A glutamate projects from a helix of the bacterial Arm DNA-binding domain-containing protein, beside a run of strands bearing aromatic and charged side chains. Helix and strands together form the site for a nanobody of 121 residues, numbered here sequentially along the chain.

Target: MPKRTVPLTDIQVRNIKPQQKEIKLFDGGGLFLLVTPAGGKLWRLKYRFDGKDKKLSFGAYPEISLLAARQKRDEARA

Starting nanobody: QVQLVESGGRLVQTGGSLRLSCAASGDSISRYNMGWFRQAPGKEREFVAAISRRRGWTYYADSVAGRFTISRDNAKNTVALQMNSLKPEDTAIYYCAALVGLYKPDPDDYWGQGTQVTVSS

The two are predicted to dock like this:
Amino acid sequence: MPKRTVPLTDIQVRNIKPQQKEIKLFDGGGLFLLVTPAGGKLWRLKYRFDGKDKKLSFGAYPEISLLAARQKRDEARA
Amino acid sequence: QVQLVESGGRLVQTGGSLRLSCAASGDSISRYNMGWFRQAPGKEREFVAAISRRRGWTYYADSVAGRFTISRDNAKNTVALQMNSLKPEDTAIYYCAALVGLYKPDPDDYWGQGTQVTVSS
Repeated sequence: MPKRTVPLTDIQVRNIKPQQKEIKLFDGGGLFLLVTPAGGKLWRLKYRFDGKDKKLSFGAYPEISLLAARQKRDEARA
Repeated sequence: QVQLVESGGRLVQTGGSLRLSCAASGDSISRYNMGWFRQAPGKEREFVAAISRRRGWTYYADSVAGRFTISRDNAKNTVALQMNSLKPEDTAIYYCAALVGLYKPDPDDYWGQGTQVTVSS
């Protein structure tokens, strides 16, 4: 079945619990939340440049909200 | 046309801190996204940090997030990069840039001459 990126909700971001391995939750447009085993929730933007995969750091949840992370994604992609 | 001159690069120990400065002339930095890139010997120039023109939001390469802080002072026409918890892999020539975009180099970007940072073990 084809996979589709369903946008995250504030409740999902707040409530996601860490696991033994890192978890990536994708919001679309290259934006994802990285949940580390230590419990950090880190906003990242995945992009390609010159044939290579790259990532930007936007900061951590909750200091950077889902809305703010989306705004940073949109500014970075413009 | 903007001209950019970096300063502050030097030899530091692992775990140390260093502050780079970029002085702009010929135009106001308020007109540009401003950033720092770096290039180690034998490697491609890579993005380090940027601060956006309109909103002043900051963006960092994953490898430096939490250790480096970009700031700008439009009144002094300067940009700074505070580098903490330095590692040998941070060794590079650091370039200040006035950017068309935020994190991808563009032919229309303006670049400084660079300042050497060396982090010893």

All structures and mutational effects described here are computed, not measured.

The glutamate is the target's E75, which accepts hydrogen bonds from the binder's S52 and Y59 in CDR2. Nearby, the binder's W57 lies against the same helix. CDR3 residues 102 to 105 reach from the helix to the strands, while framework residues E44 and D62 form salt bridges with the target's K52 and R44, respectively. Each variant is compared with the template, the best design so far.

Binding with P105L is predicted to worsen. The binder's proline rests on the target's F49, whereas leucine only grazes it, and the neighboring K104 loses that ring too. Proline restricts the backbone, so it may hold this part of CDR3 in position.

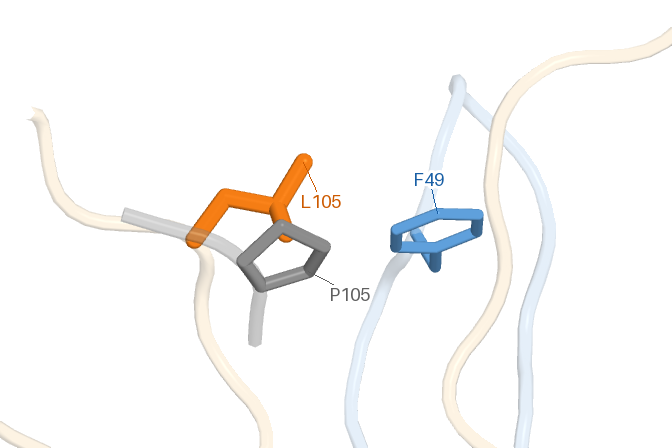
P105L near target F49, with the old side chain gray, the new one orange and target residues blue. Dashes in these pictures mark polar contacts in a single prediction; the discussion ignores those that don't recur across predictions.

In this binder, R55Y leaves predicted binding about the same. The CDR2 arginine only brushes the target's Q71 and E75, and tyrosine brushes E75 alone. Such a peripheral side chain apparently has little to lose, and the template stays.

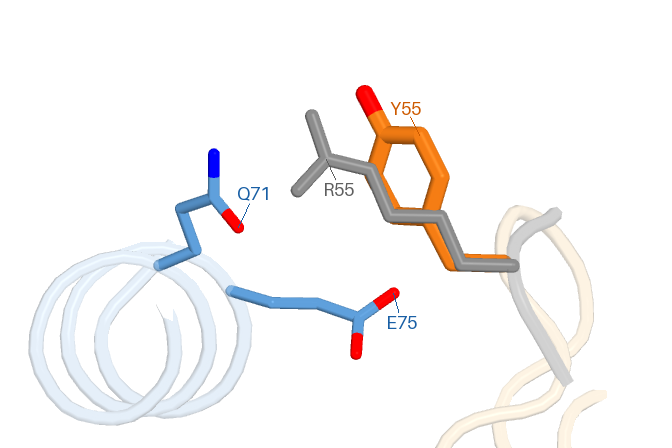
R55Y near target Q71 and E75.

Carrying Y103F and K104T, the binder is expected to bind far worse than the template. Both new CDR3 residues keep their packing partners, but phenylalanine lacks the hydroxyl that bonded to the backbone of target A76. Threonine also removes a positive charge, and either change could be responsible.

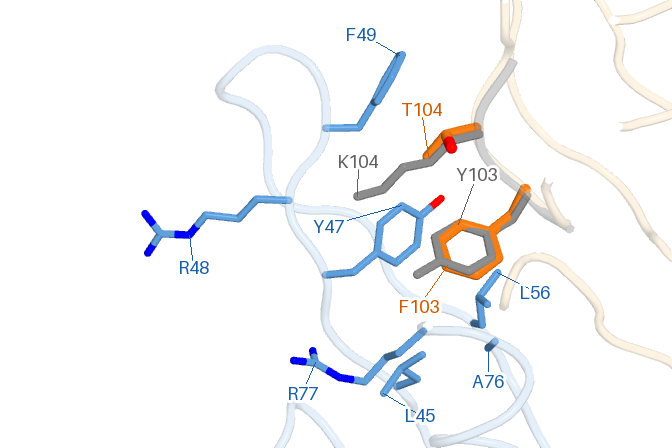
Y103F and K104T with target Y47, F49, L56 and A76.

If W57F and K104E are introduced, predicted binding weakens sharply. The model finds no reliable placement for this variant. One mutation shrinks the ring covering target Q71, K72 and E75, and the other reverses a charge beside target Y47 and F49, so their effects cannot be separated.

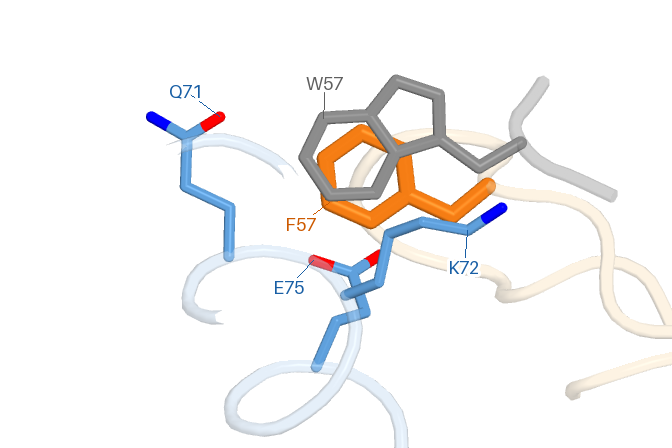
W57F with target Q71, K72 and E75.

Applied to this binder, Y59V is predicted to be highly detrimental. The tyrosine packs against target F58, K72, E75 and A76, and hydrogen-bonds to E75 and the K72 backbone. Valine has neither the reach nor the polar tip for that work, which probably explains why no dependable complex emerges.

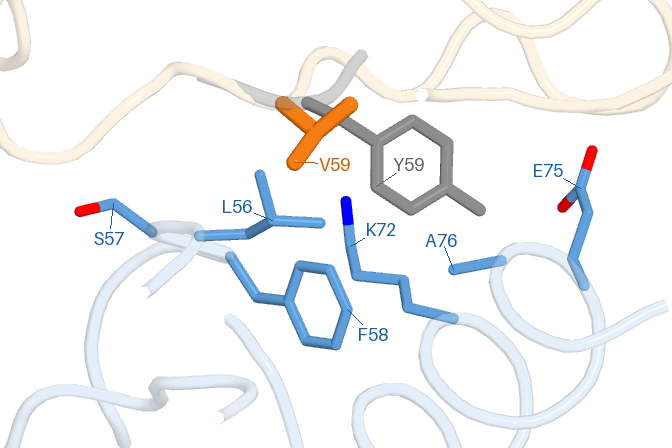
Y59V with target F58, K72, E75 and A76.

Binding with S52G and Y59N is computed to be much worse. The binder's position becomes uncertain. Glycine removes the serine hydroxyl that bonds to target E75, while asparagine is polar but much shorter than tyrosine, so both hydrogen-bond partners of the glutamate are disturbed together.

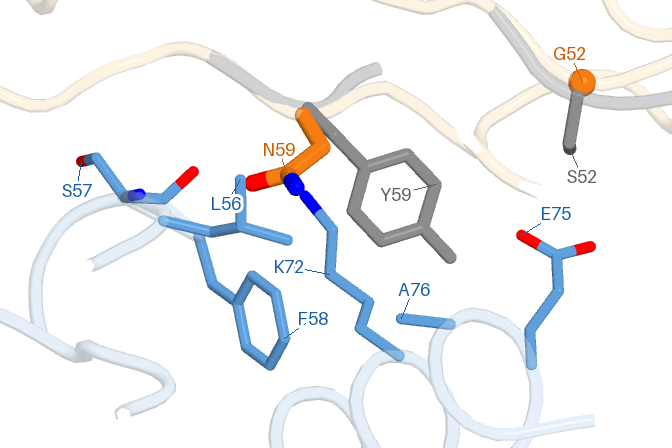
S52G and Y59N overlaid on the template's pose, with target F58, K72 and E75.

In this binder, S52K with R55Y reduces predicted binding. The new lysine forms a salt bridge with target E75 and bonds to its backbone, but the binder's Y59 and L102 lose their contacts with that glutamate. The new tyrosine makes no lasting contact. Because R55Y alone is about neutral, the lysine is the likelier cause: a salt bridge may not repay the contacts it displaces.

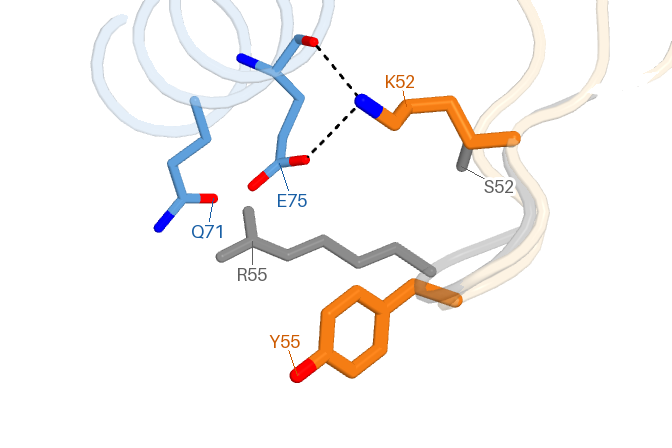
S52K and R55Y with target Q71 and E75.

Carrying R55K and L102I, the binder is predicted to bind better than the template. The lysine only skims target Q71, and isoleucine packs on target E75 and A76 as leucine did. In the framework, E46 gains a salt bridge to target K54 while E44 loses its bridge to target K52. Isoleucine's branching near the backbone might improve the fit, but the contacts do not explain the gain or assign it to either mutation. This variant becomes the template.

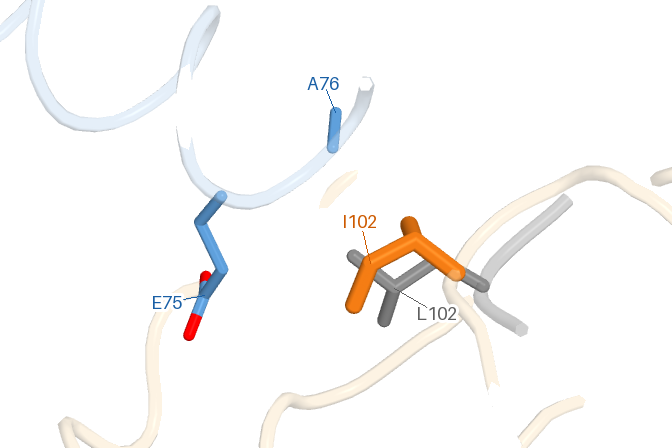
L102I with target E75 and A76.

If I102R and Y103V are introduced, binding is expected to fall steeply. No convincing complex is modelled. Arginine puts a long, charged chain where a compact hydrophobic one met the target helix, and valine removes the ring lying against target Y47, L56 and A76. Either could unsettle CDR3.

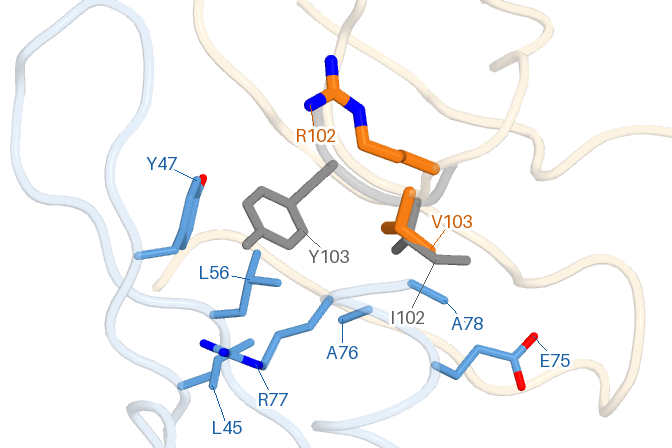
I102R and Y103V with target Y47, L56, E75 and A76.

Applied to this binder, S52A with Y59A is predicted to be very damaging. The docking is again unreliable. Alanines cannot supply the side-chain hydrogen bonds to target E75, and a methyl group replaces little of the tyrosine's packing surface.

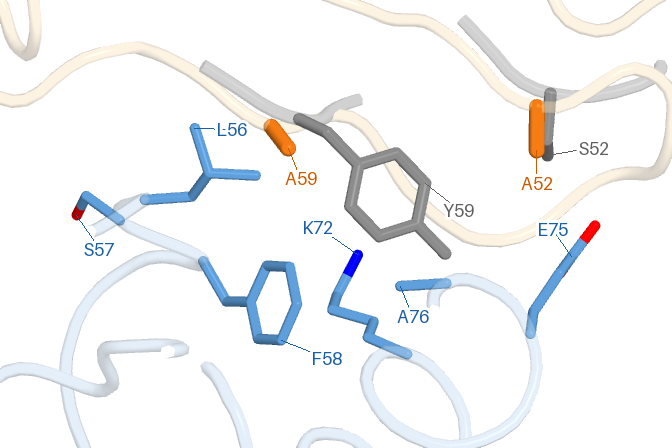
S52A and Y59A with target F58, K72, E75 and A76.

Binding with W57F and I102L is predicted to worsen greatly. Phenylalanine still covers target Q71, K72 and E75, but leucine now packs only on E75. The binder's Y59 also loses target A76, and its D62 loses a backbone hydrogen bond to target K55. Since leucine served in the starting design, the smaller ring at 57 is a reasonable suspect, though its effect is not isolated.

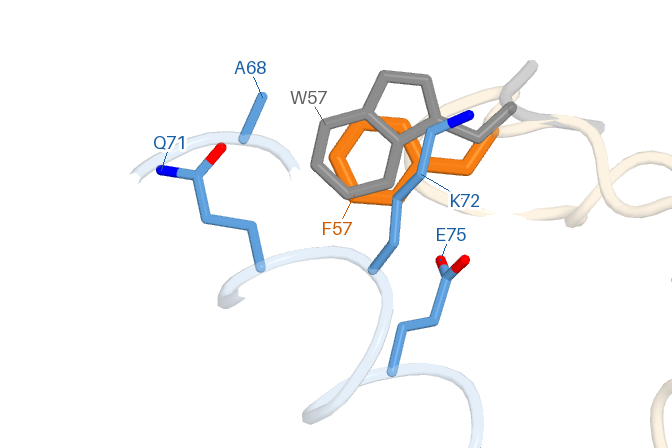
W57F with target A68, Q71, K72 and E75.

In this binder, Y59N sharply reduces predicted binding. The complex cannot be placed with confidence even though the binder's S52 is retained. An amide can form hydrogen bonds, but it probably cannot span the distance between target F58 and E75 as tyrosine does.

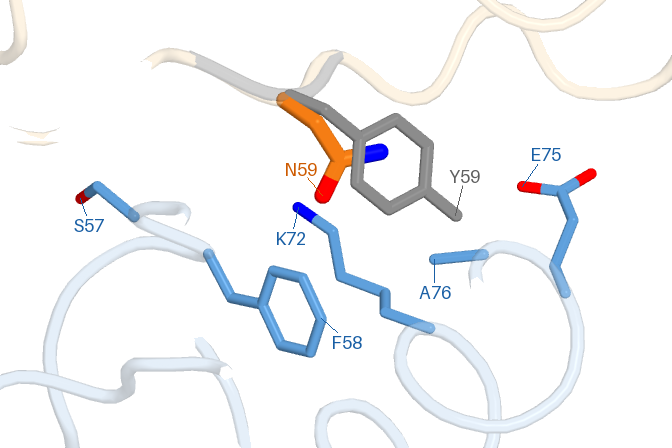
Y59N overlaid on the template's pose, with target F58, K72, E75 and A76.

Carrying T58Y and I102S, the binder is expected to bind far worse than the template. Its placement is unresolved. The binder's T58 bonds to target K72 through the backbone, which a bulky replacement might shift, while serine gives up most of the hydrophobic surface that met target E75 and A76. Neither explanation is tested separately.

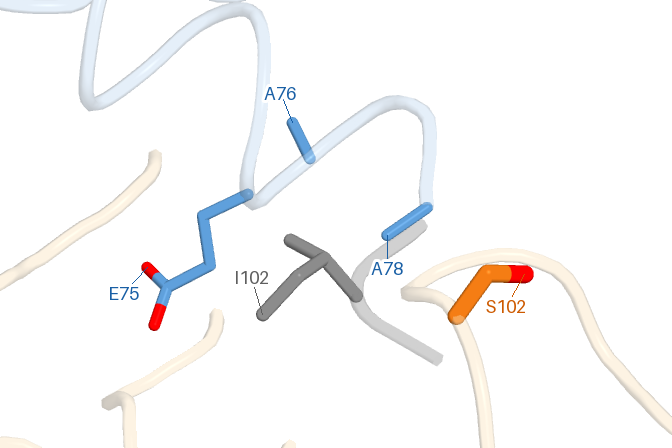
I102S overlaid on the template's pose, with target E75 and A76.

If Y59H is introduced, predicted binding drops heavily. Histidine offers both an aromatic ring and hydrogen bonding, yet it yields no trustworthy complex. Together with valine and asparagine, it suggests that this position needs tyrosine's full length as well as its chemistry.

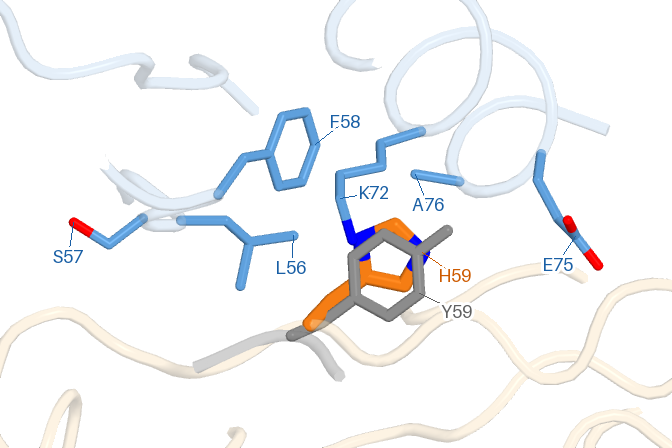
Y59H with target F58, K72, E75 and A76.

Applied to this binder, Y103S is predicted to be beneficial. Tyrosine packs on target Y47, L56 and A76, whereas serine keeps L56 and forms a hydrogen bond with Y47. The binder's K104 gains packing on that same tyrosine, and its E44 regains the salt bridge to target K52. The bridge from binder E46 is lost, as are the A76 contact of Y59 and the backbone bond of D62. A small hydroxyl-bearing residue may let CDR3 settle more comfortably against the strands. This variant becomes the template.

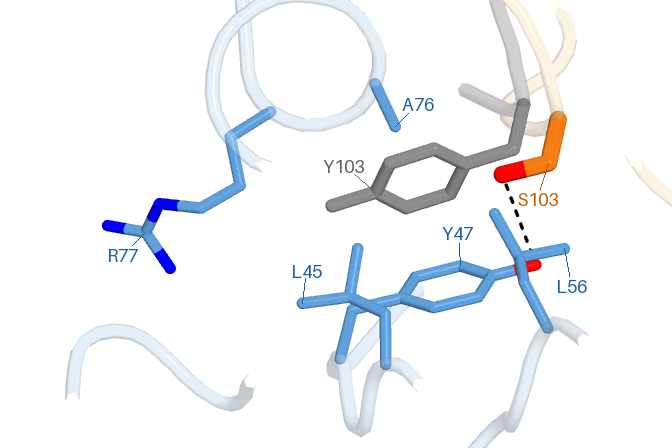
Y103S with target Y47, L56 and A76.

Binding with W57Y and I102H is computed to be far worse. The model gives no secure arrangement. Tyrosine offers less ring surface to target Q71 and K72, and histidine brings a polar ring to the isoleucine's place against target E75 and A76. Either may contribute.

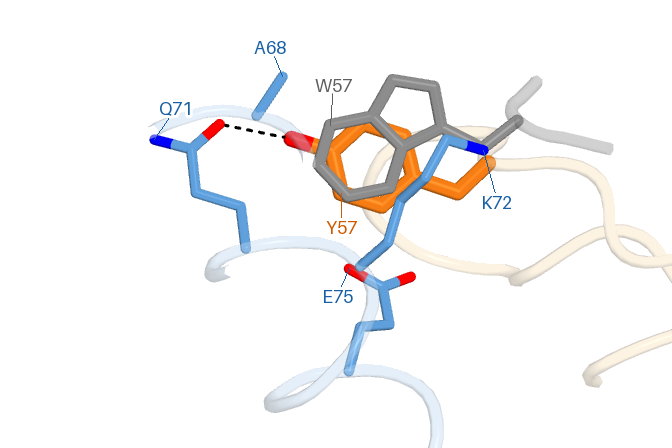
W57Y with target A68, Q71, K72 and E75.

The best design therefore carries R55K, L102I and Y103S. It is predicted to bind far better than the starting nanobody, with a confidently modelled interface in which the binder's K55 now hydrogen-bonds to target Q71.

Final nanobody: QVQLVESGGRLVQTGGSLRLSCAASGDSISRYNMGWFRQAPGKEREFVAAISRRKGWTYYADSVAGRFTISRDNAKNTVALQMNSLKPEDTAIYYCAALVGISKPDPDDYWGQGTQVTVSS

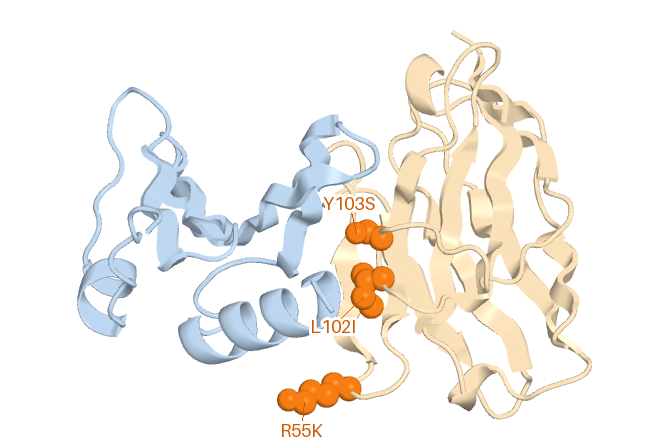
The final complex, with the target pale blue, the binder pale orange and the side chains that differ from the start as orange spheres.

Against this target's helix, the predictions most clearly favor tyrosine at binder position 59, packing on target F58 and K72 while bonding to E75. They also favor a small hydrogen-bonding serine at 52, a broad tryptophan at 57 and a branched hydrophobic residue at 102, although those positions were changed only in combination with others. Position 55 appears more tolerant.

Against the strands, the predictions favor serine at binder position 103, bonding to target Y47, and proline at 105, resting on target F49. The best design also retains lysine at 104, acidic framework residues facing target R44 and K52, and a backbone bond from Y60 to target S57. The changes to avoid, as modelled, are shortening the side chain at 59 and replacing the proline with leucine. With less certainty, the same holds for a smaller ring at 57, a polar or charged residue at 102, and a long lysine at 52 that competes with its neighbors for the target's E75.